The target is the ancillary SecYEG translocon subunit from a Gammaproteobacteria bacterium.

Target sequence: MSDYLSDEEQSEQLKKWWDENWKSLVGGVSLAIAAVVGWNQYQSYTVERSESAANAYQSYTNARIAGQPVEDLLAEIDDEHSKTSYQIFSLLYRAKDSVTESDWHAALGYFDTAISLTNDPRLLDLIWLRKARIQFQLESLDESLVTLGRIKGVGFKVGVSELTGDIHRSRNDNAQAAEAYQAGIDSANDSTTTVMLKLKLSSLGIDP

Starting nanobody, numbered sequentially along the chain: EVQLVESGGGLVQAGGSLRLSCVASGITIRKKLMAWYRQPPGNERDWVATIGDKTTDYADSVKGRFTVSRDNAKNTLYLQMNSLEPEDTATYYCWDVLYDIWGQGTLVTVSS

Backbone model:
């Protein structure tokens, strides 16, 4: 039968246990507190970084819409919030604004930077298609054509086919242009997405 | 029916060379936009090379080592792979970009 000890003897055993184990107990509790504090600090830091990037991007888009100077705001995004989704989206706006001003080489530079920063395949396909369109505008027809070979997304087939056809048409290669427009028509599930392809195909004057 | 059939894969020692072939049927590959992709084990398909009408382009990892070409008389696309490295181990696919037609692939294994 265990525990025949008096209240005084039980108290003595508890005191002895504490004397023998207090360093380990205090050490373990301290380590656990440090781990909790460190984890909470890491979480707070991560949240603050994400909120700071969102705020910088919102300031940029607000200033852009208002027609106000954006240079310092873009510098903040590039210097403090690099590789975030917000930096990528700001590059796409910069490219769009460059296109509006007919600054094709600046637009290409922004697209190339955005490509290097994103790993989302749907976003990459969108940017490559836009890059190929700028290359076409610059009459860099061969470069435009090989850029299109990087686009795998099925949602981009009509756009790829149309631009491929336009490239061949600008070379007066109407047989290849007709084939490209027809491939786009064949790949579409919706007749409204193919109206321009059908018009372009018929404009070539090529019978089947 | 449109069909692409890759061949020429196999086991090769590091530093070796291989030539892949992609024979097309049901389409003519002349001037067509064609590409080579590869899928390393456990990974997504990665772009390797594209051939358009007059221009080729290559992924940085293969530039200077790989050459894409076509033989219009044989209706065949080629990928010449030189100075092979173990990292080039993958299933290689040829792709007709406009028709969205892939071959079944040919396995290339590069051993050290």
């Amino acid at each position: 039968m265990s525990d025949y000890l008096s209240d005084e003897e039980q108290s003595e055993q508890l005191k002895k246990w504490w004397d023998e184990n207090w360093k380990s107990l205090v050490g373990g509790v301290s380590l656990a507190i440090a781990a909790v504090v460190g984890w909470n600090q890491y979480q707070s830091y991560t949240v603050e970084r994400s909120e700071s990037a969102a705020n910088a991007y919102q300031s940029y888009t607000n200033a852009r819409i208002a027609g106000q100077p954006v240079e310092d705001l873009l510098a903040e995004i590039d210097d403090e919030h690099s590789k975030t989704s917000y930096q990528i989206f700001s590059l796409l706006y910069r490219a769009k604004d460059s296109v509006t001003e007919s600054d094709w080489h600046a637009a290409l530079g922004y697209f190339d930077t955005a490509i290097s920063l994103t790993n989302d395949p749907r976003l990459l396909d969108l940017i490559w298609l836009r890059k190929a369109r700028i290359q076409f505008q610059l009459e860099s027809l061969d470069e435009s054509l090989v850029t299109l070979g990087r686009i795998k997304g099925v949602g981009f087939k009509v756009g790829v086919s149309e631009l491929t056809g336009d490239i061949h048409r600008s070379r007066n290669d109407n047989a290849q242009a007709a084939e490209a427009y027809q491939a786009g028509i064949d790949s579409a599930n919706d007749s409204t997405t193919t109206v321009m392809l059908k018009l372009k195909l018929s404009s070539l004057g090529i019978d089947p | 029916e449109v069909q692409l059939v890759e061949s020429g894969g196999g086991l090769v020692q590091a530093g070796g060379s291989l030539r892949l072939s992609c024979v097309a049927s049901g389409i003519t590959i002349r001037k067509k936009l064609m590409a080579w992709y590869r899928q390393p084990p456990g990974n997504e398909r990665d772009w390797v090379a594209t051939i358009g009408d007059k221009t080729t382009d290559y992924a940085d990892s293969v530039k200077g080592r790989f050459t894409v070409s076509r033989d219009n008389a044989k209706n065949t696309l080629y990928l010449q792979m030189n100075s092979l490295e173990p990292e080039d181990t993958a299933t290689y696919y040829c792709w007709d970009v406009l028709y969205d037609i892939w071959g079944q692939g040919t396995l290339v294994t590069v051993s050290s």

Every structure and every effect on binding described here was predicted by computation, not measured.

The first variant changed the binder's D to H at position 100, in CDR3, where the aspartate formed a salt bridge with target K157. The predicted interaction gained strength over the starting design. H100 lay against target K152, V154 and K157 and hydrogen-bonded to the K152 backbone, while binder D53 lost its salt bridge to R171 and its unfavorable proximity to D173. The ring's broader contact probably outweighed the lost charge pairing. This variant became the incumbent, the design on which further changes were made.

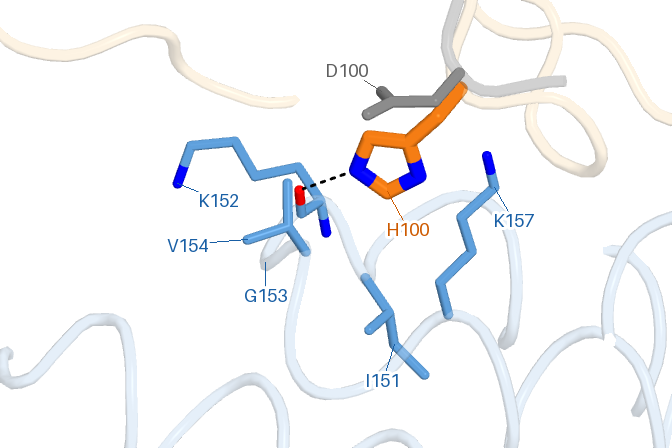
D to H at position 100 beside target K152, V154 and K157, with the old side chain gray, the new one orange and target residues blue. These views use one predicted model apiece and draw its polar contacts as dashes; a bond that most other predictions lack is treated as absent in the text.

The next variant combined L to M at position 33, in CDR1, with V to F at position 97, in CDR3. L33 had rested on target L145 and L148, and V97 on G149. Predicted affinity fell sharply, and no reliable binding pose emerged. A phenyl ring may have been too bulky so near the target helix, though the changes were not separated.

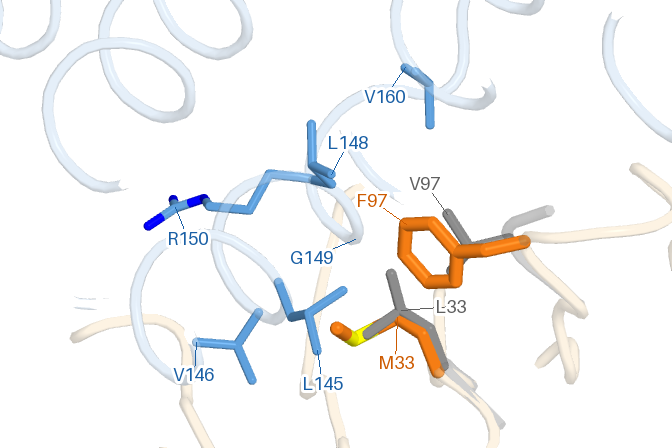
L to M at position 33 and V to F at position 97, overlaid on the earlier pose near target L145, L148 and G149.

K to H at position 31 came with L to R at position 98. The CDR1 lysine had touched target Q176, and the CDR3 leucine had covered S161, T164 and A180. Carrying both, the binder was severely impaired in modelled binding and could not be placed with confidence. A long, charged arginine plausibly suited that patch of small, neutral residues poorly, but either change could have contributed.

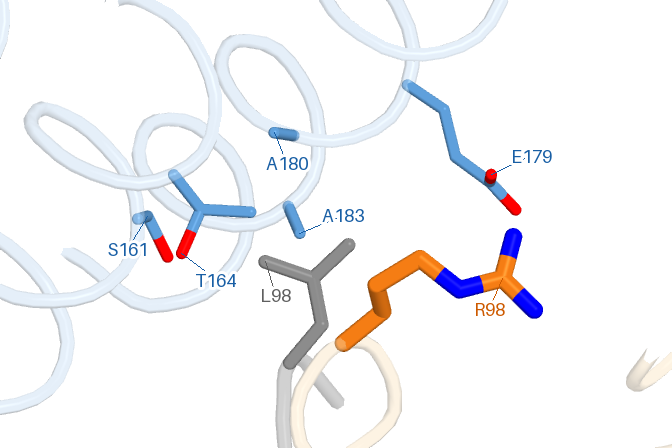
L to R at position 98, overlaid on the earlier pose near target S161, T164 and A180.

In CDR2, G to V at position 52 replaced a residue that only grazed target V146. The result was a stronger predicted hit than the incumbent. V52 packed against target L145, which binder L33 largely relinquished. The valine probably supplied nonpolar surface where glycine had none to offer, and this variant became the incumbent.

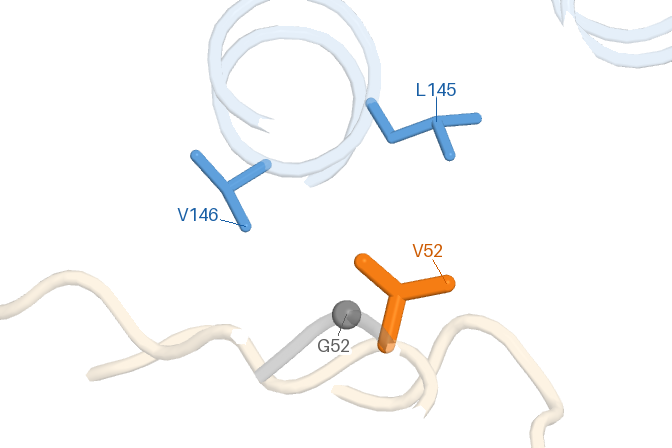
G to V at position 52, with target L145 and V146.

T to V at position 50 altered a CDR2 residue lying against target V146 and G149. The variant behaved in the model as a badly compromised binder. V50 kept V146 but lost G149, binder L33 settled onto L148 and G149, and K31 left Q176. These modest shifts did not explain so large a loss. Since the two side chains are similar in shape, the threonine hydroxyl may have mattered.

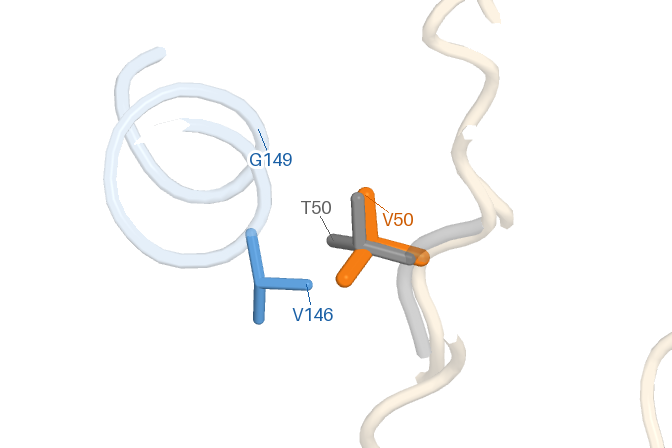
T to V at position 50, with target V146 and G149.

W to D at position 95 replaced a CDR3 ring that packed against target I151 and K152. The computed interaction lost much of its strength. D95 made no lasting contact, even with the lysine, and binder H100 lost its backbone hydrogen bond. New hydrogen bonds from binder R45 to K152 and from Y99 to D186 did not compensate. This target loop apparently needed a broad surface more than an opposite charge.

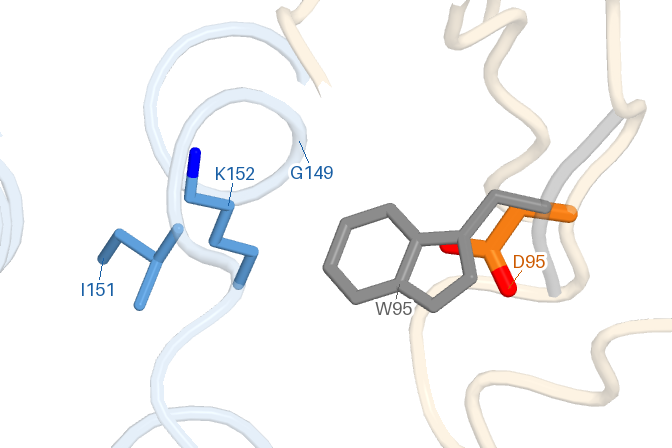
W to D at position 95, with target I151 and K152.

Under L to E at position 98, the residue covering target S161, T164 and A180, expected affinity dropped steeply. No dependable pose was found. Burying a carboxylate on this neutral patch would probably cost it its bound water with little in return.

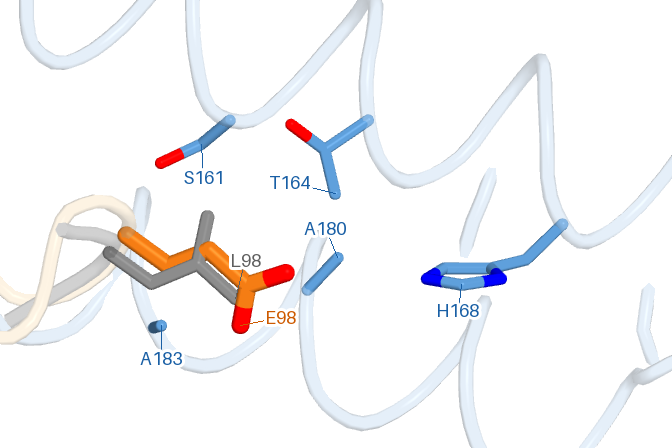
L to E at position 98, with target S161, T164 and A180.

V to N at position 97 was paired with Y to S at position 99, replacing the CDR3 residues that touched target G149 and A183, respectively. The binder was greatly impaired in predicted binding, and its placement was uncertain. The loss of nonpolar surface may have been responsible, but neither change could be singled out.

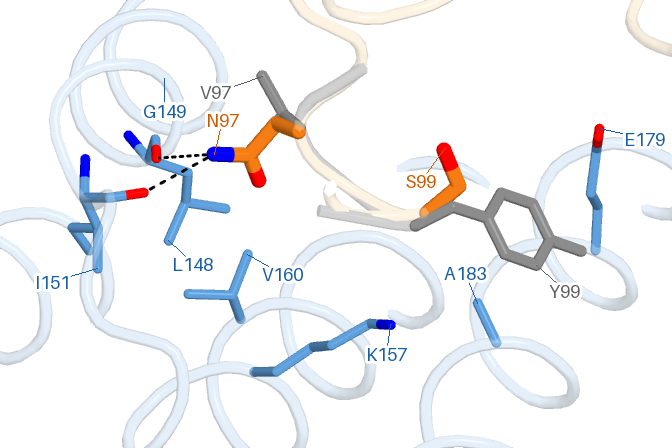
V to N at position 97 and Y to S at position 99, with target residues including G149 and A183.

Another variant joined D to I at position 57, in CDR2, with V to G at position 97. D57 had lain against target V146, and V97 against G149. This was a far weaker computed hit than the incumbent, without a trustworthy pose. Glycine may have left a gap and loosened CDR3, although the isoleucine could also have been at fault.

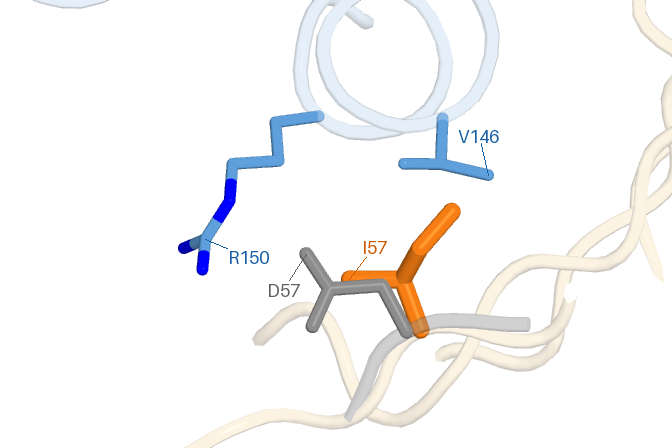
D to I at position 57, overlaid on the earlier pose near target V146 and R150.

K to F at position 31 exchanged the side chain resting on target Q176. The variant was predicted to bind about as well as the incumbent, which was retained. F31 only brushed Q176, suggesting that this contact contributed little.

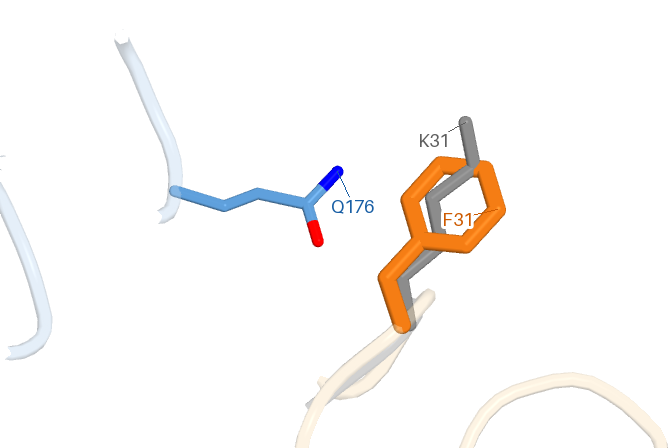
K to F at position 31, with target Q176.

T to Y at position 50 accompanied H to W at position 100. T50 had touched target V146 and G149, while H100 packed on K152 and K157 and hydrogen-bonded to the K152 backbone. The modelled interaction weakened greatly, and no convincing pose remained. Both replacements were larger, so crowding at either site was a possible cause.

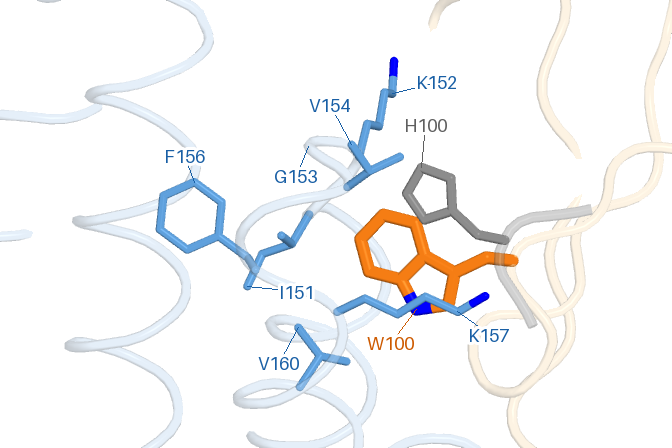
H to W at position 100, with target residues including K152, V154 and K157.

With L to I at position 98, again over target S161, T164 and A180, predicted affinity held roughly steady. I98 kept T164 and A180 but not S161. Elsewhere, binder L33 regained L145, Y99 hydrogen-bonded to E179, and K31 left Q176. Aliphatic character seemed to matter more here than exact branching. The incumbent stayed.

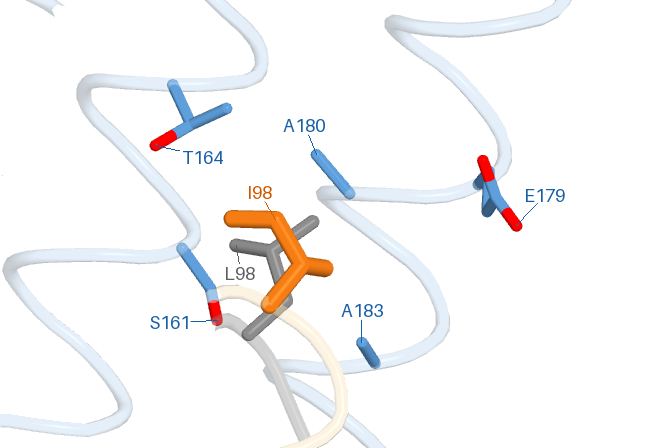
L to I at position 98, with target S161, T164 and A180.

T to S at position 55 trimmed a CDR2 residue that hydrogen-bonded to target D142 and packed against D142 and V146. The binder was essentially unchanged in computed binding, and the change was not kept. S55 preserved the hydrogen bond but lost V146, so the methyl group appeared dispensable.

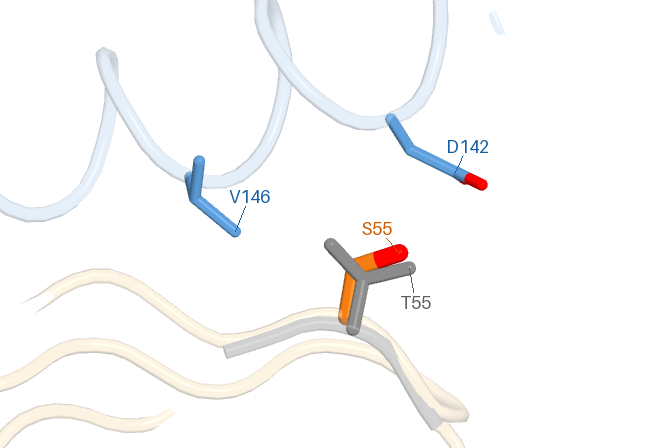
T to S at position 55, with target D142 and V146.

L to D at position 33 replaced a leucine now only loosely touching target L145, L148 and T164. The variant was a much weaker predicted hit and had no well-defined pose. Even though the leucine fitted loosely, a charge facing this largely hydrophobic surface was probably costly.

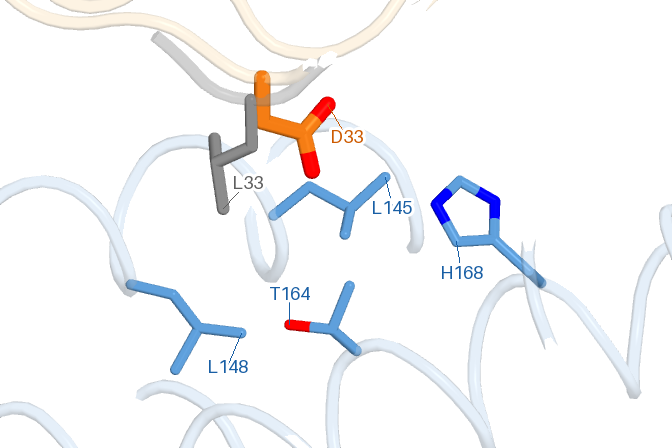
L to D at position 33, overlaid on the earlier pose near target L145, L148 and T164.

L to R at position 98 was then tried alone, at the contact with target S161, T164 and A180. It behaved in the model as a severely compromised binder, lacking a reliable pose. Arginine thus sufficed for a large loss without any change at position 31. Together with the glutamate result, this suggested that the patch rejected charge of either sign.

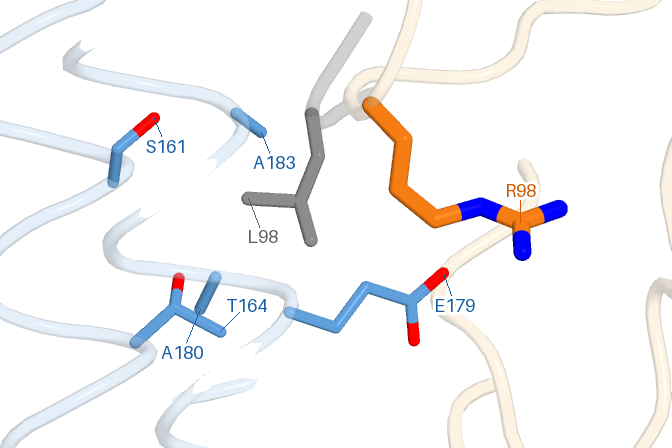
L to R at position 98, overlaid on the earlier pose near target S161, T164 and A180.

L to M at position 33 returned, with Y to T at position 99. L33 had skimmed target L145, L148 and T164, and Y99 had rested on A183. The predicted interaction kept about the strength of the incumbent, which remained in place. M33 packed more fully on the same residues, whereas T99 made no steady contact and binder T55 lost its hydrogen bond to D142. Gains and losses may have cancelled. The tolerance of methionine here cast suspicion on F97 in the earlier pairing.

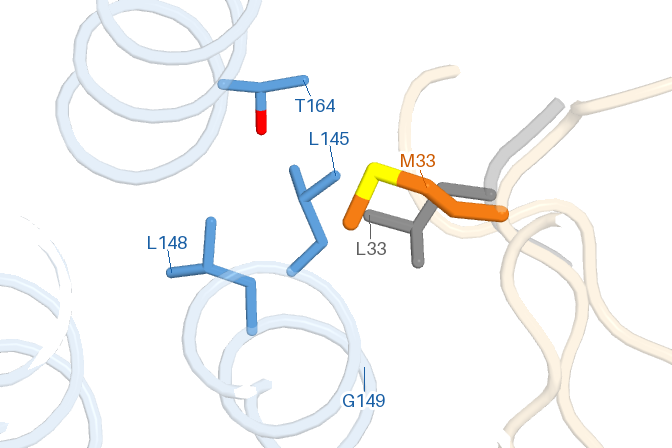
L to M at position 33, with target L145, L148 and T164.

L to F at position 33 was combined with D to G at position 57. The leucine had lightly touched target L145, L148 and T164, and the aspartate had packed on V146. Expected affinity went up, and this variant became the incumbent. F33 spread across L145, L148, G149 and T164. G57 scarcely reached V146, which binder framework residue W47 now contacted. Binder Y99 gained a hydrogen bond to D186, although T50 lost its packing, H100 lost its hydrogen bond, and D53 again approached the like-charged D173. Fuller coverage by the ring was a plausible reason for the gain, but the glycine's share was not isolated.

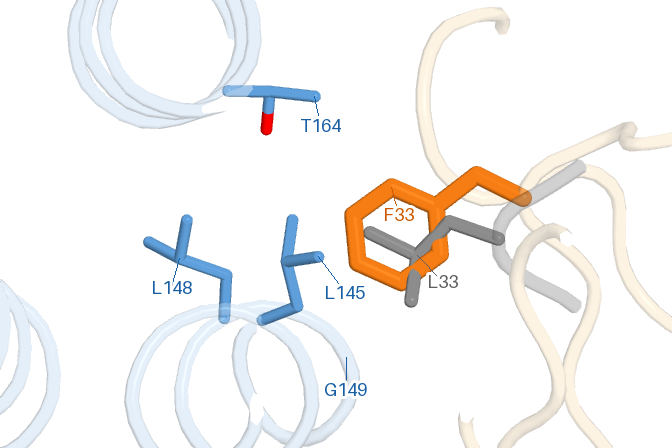
L to F at position 33, with target L145, L148, G149 and T164.

A to D at position 35 altered a CDR1 residue in marginal contact with target G149. The binder's predicted binding was about unchanged. D35 packed on G149 while binder V97 lost that contact, perhaps an even exchange, and the incumbent stood.

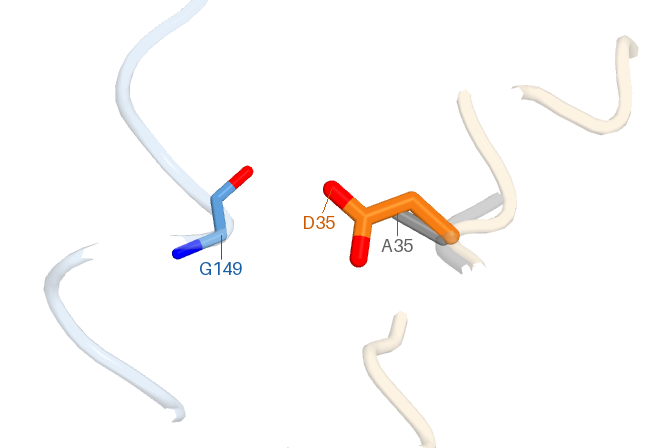
A to D at position 35, with target G149.

The best design overall carried L to F at position 33, G to V at position 52, D to G at position 57 and D to H at position 100. It was predicted to bind far better than the starting nanobody, with a confidently modelled interface.

Final sequence: EVQLVESGGGLVQAGGSLRLSCVASGITIRKKFMAWYRQPPGNERDWVATIVDKTTGYADSVKGRFTVSRDNAKNTLYLQMNSLEPEDTATYYCWDVLYHIWGQGTLVTVSS

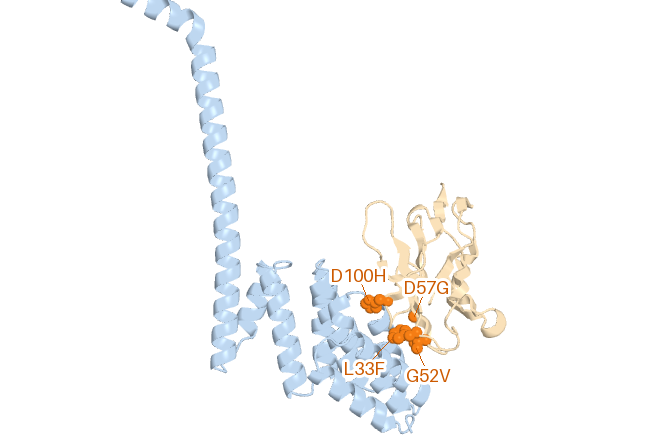
The final complex, with the target pale blue, the binder pale orange and the side chains that differ from the start as orange spheres.

For this target, the predictions favored nonpolar cover of the helical surface around L145, L148, G149 and T164, supplied by a large hydrophobic residue at binder position 33 and valine at 52. They favored leucine or isoleucine at 98, over target T164 and A180. Along the target stretch from K152 to K157, they preferred tryptophan at 95 and histidine at 100 to aspartates, despite the nearby lysines. Polar contacts from binder K32 to E179, Y37 to the G149 and R150 backbone, T55 to D142 and Y99 to D186 completed the modelled interface.

Positions 31, 35 and 55 tolerated the substitutions tried. The predictions argued against aspartate at 33 or 95, either charge at 98, and replacing T50, even with valine. They also favored keeping V97, though less conclusively, since it was only ever changed alongside another residue.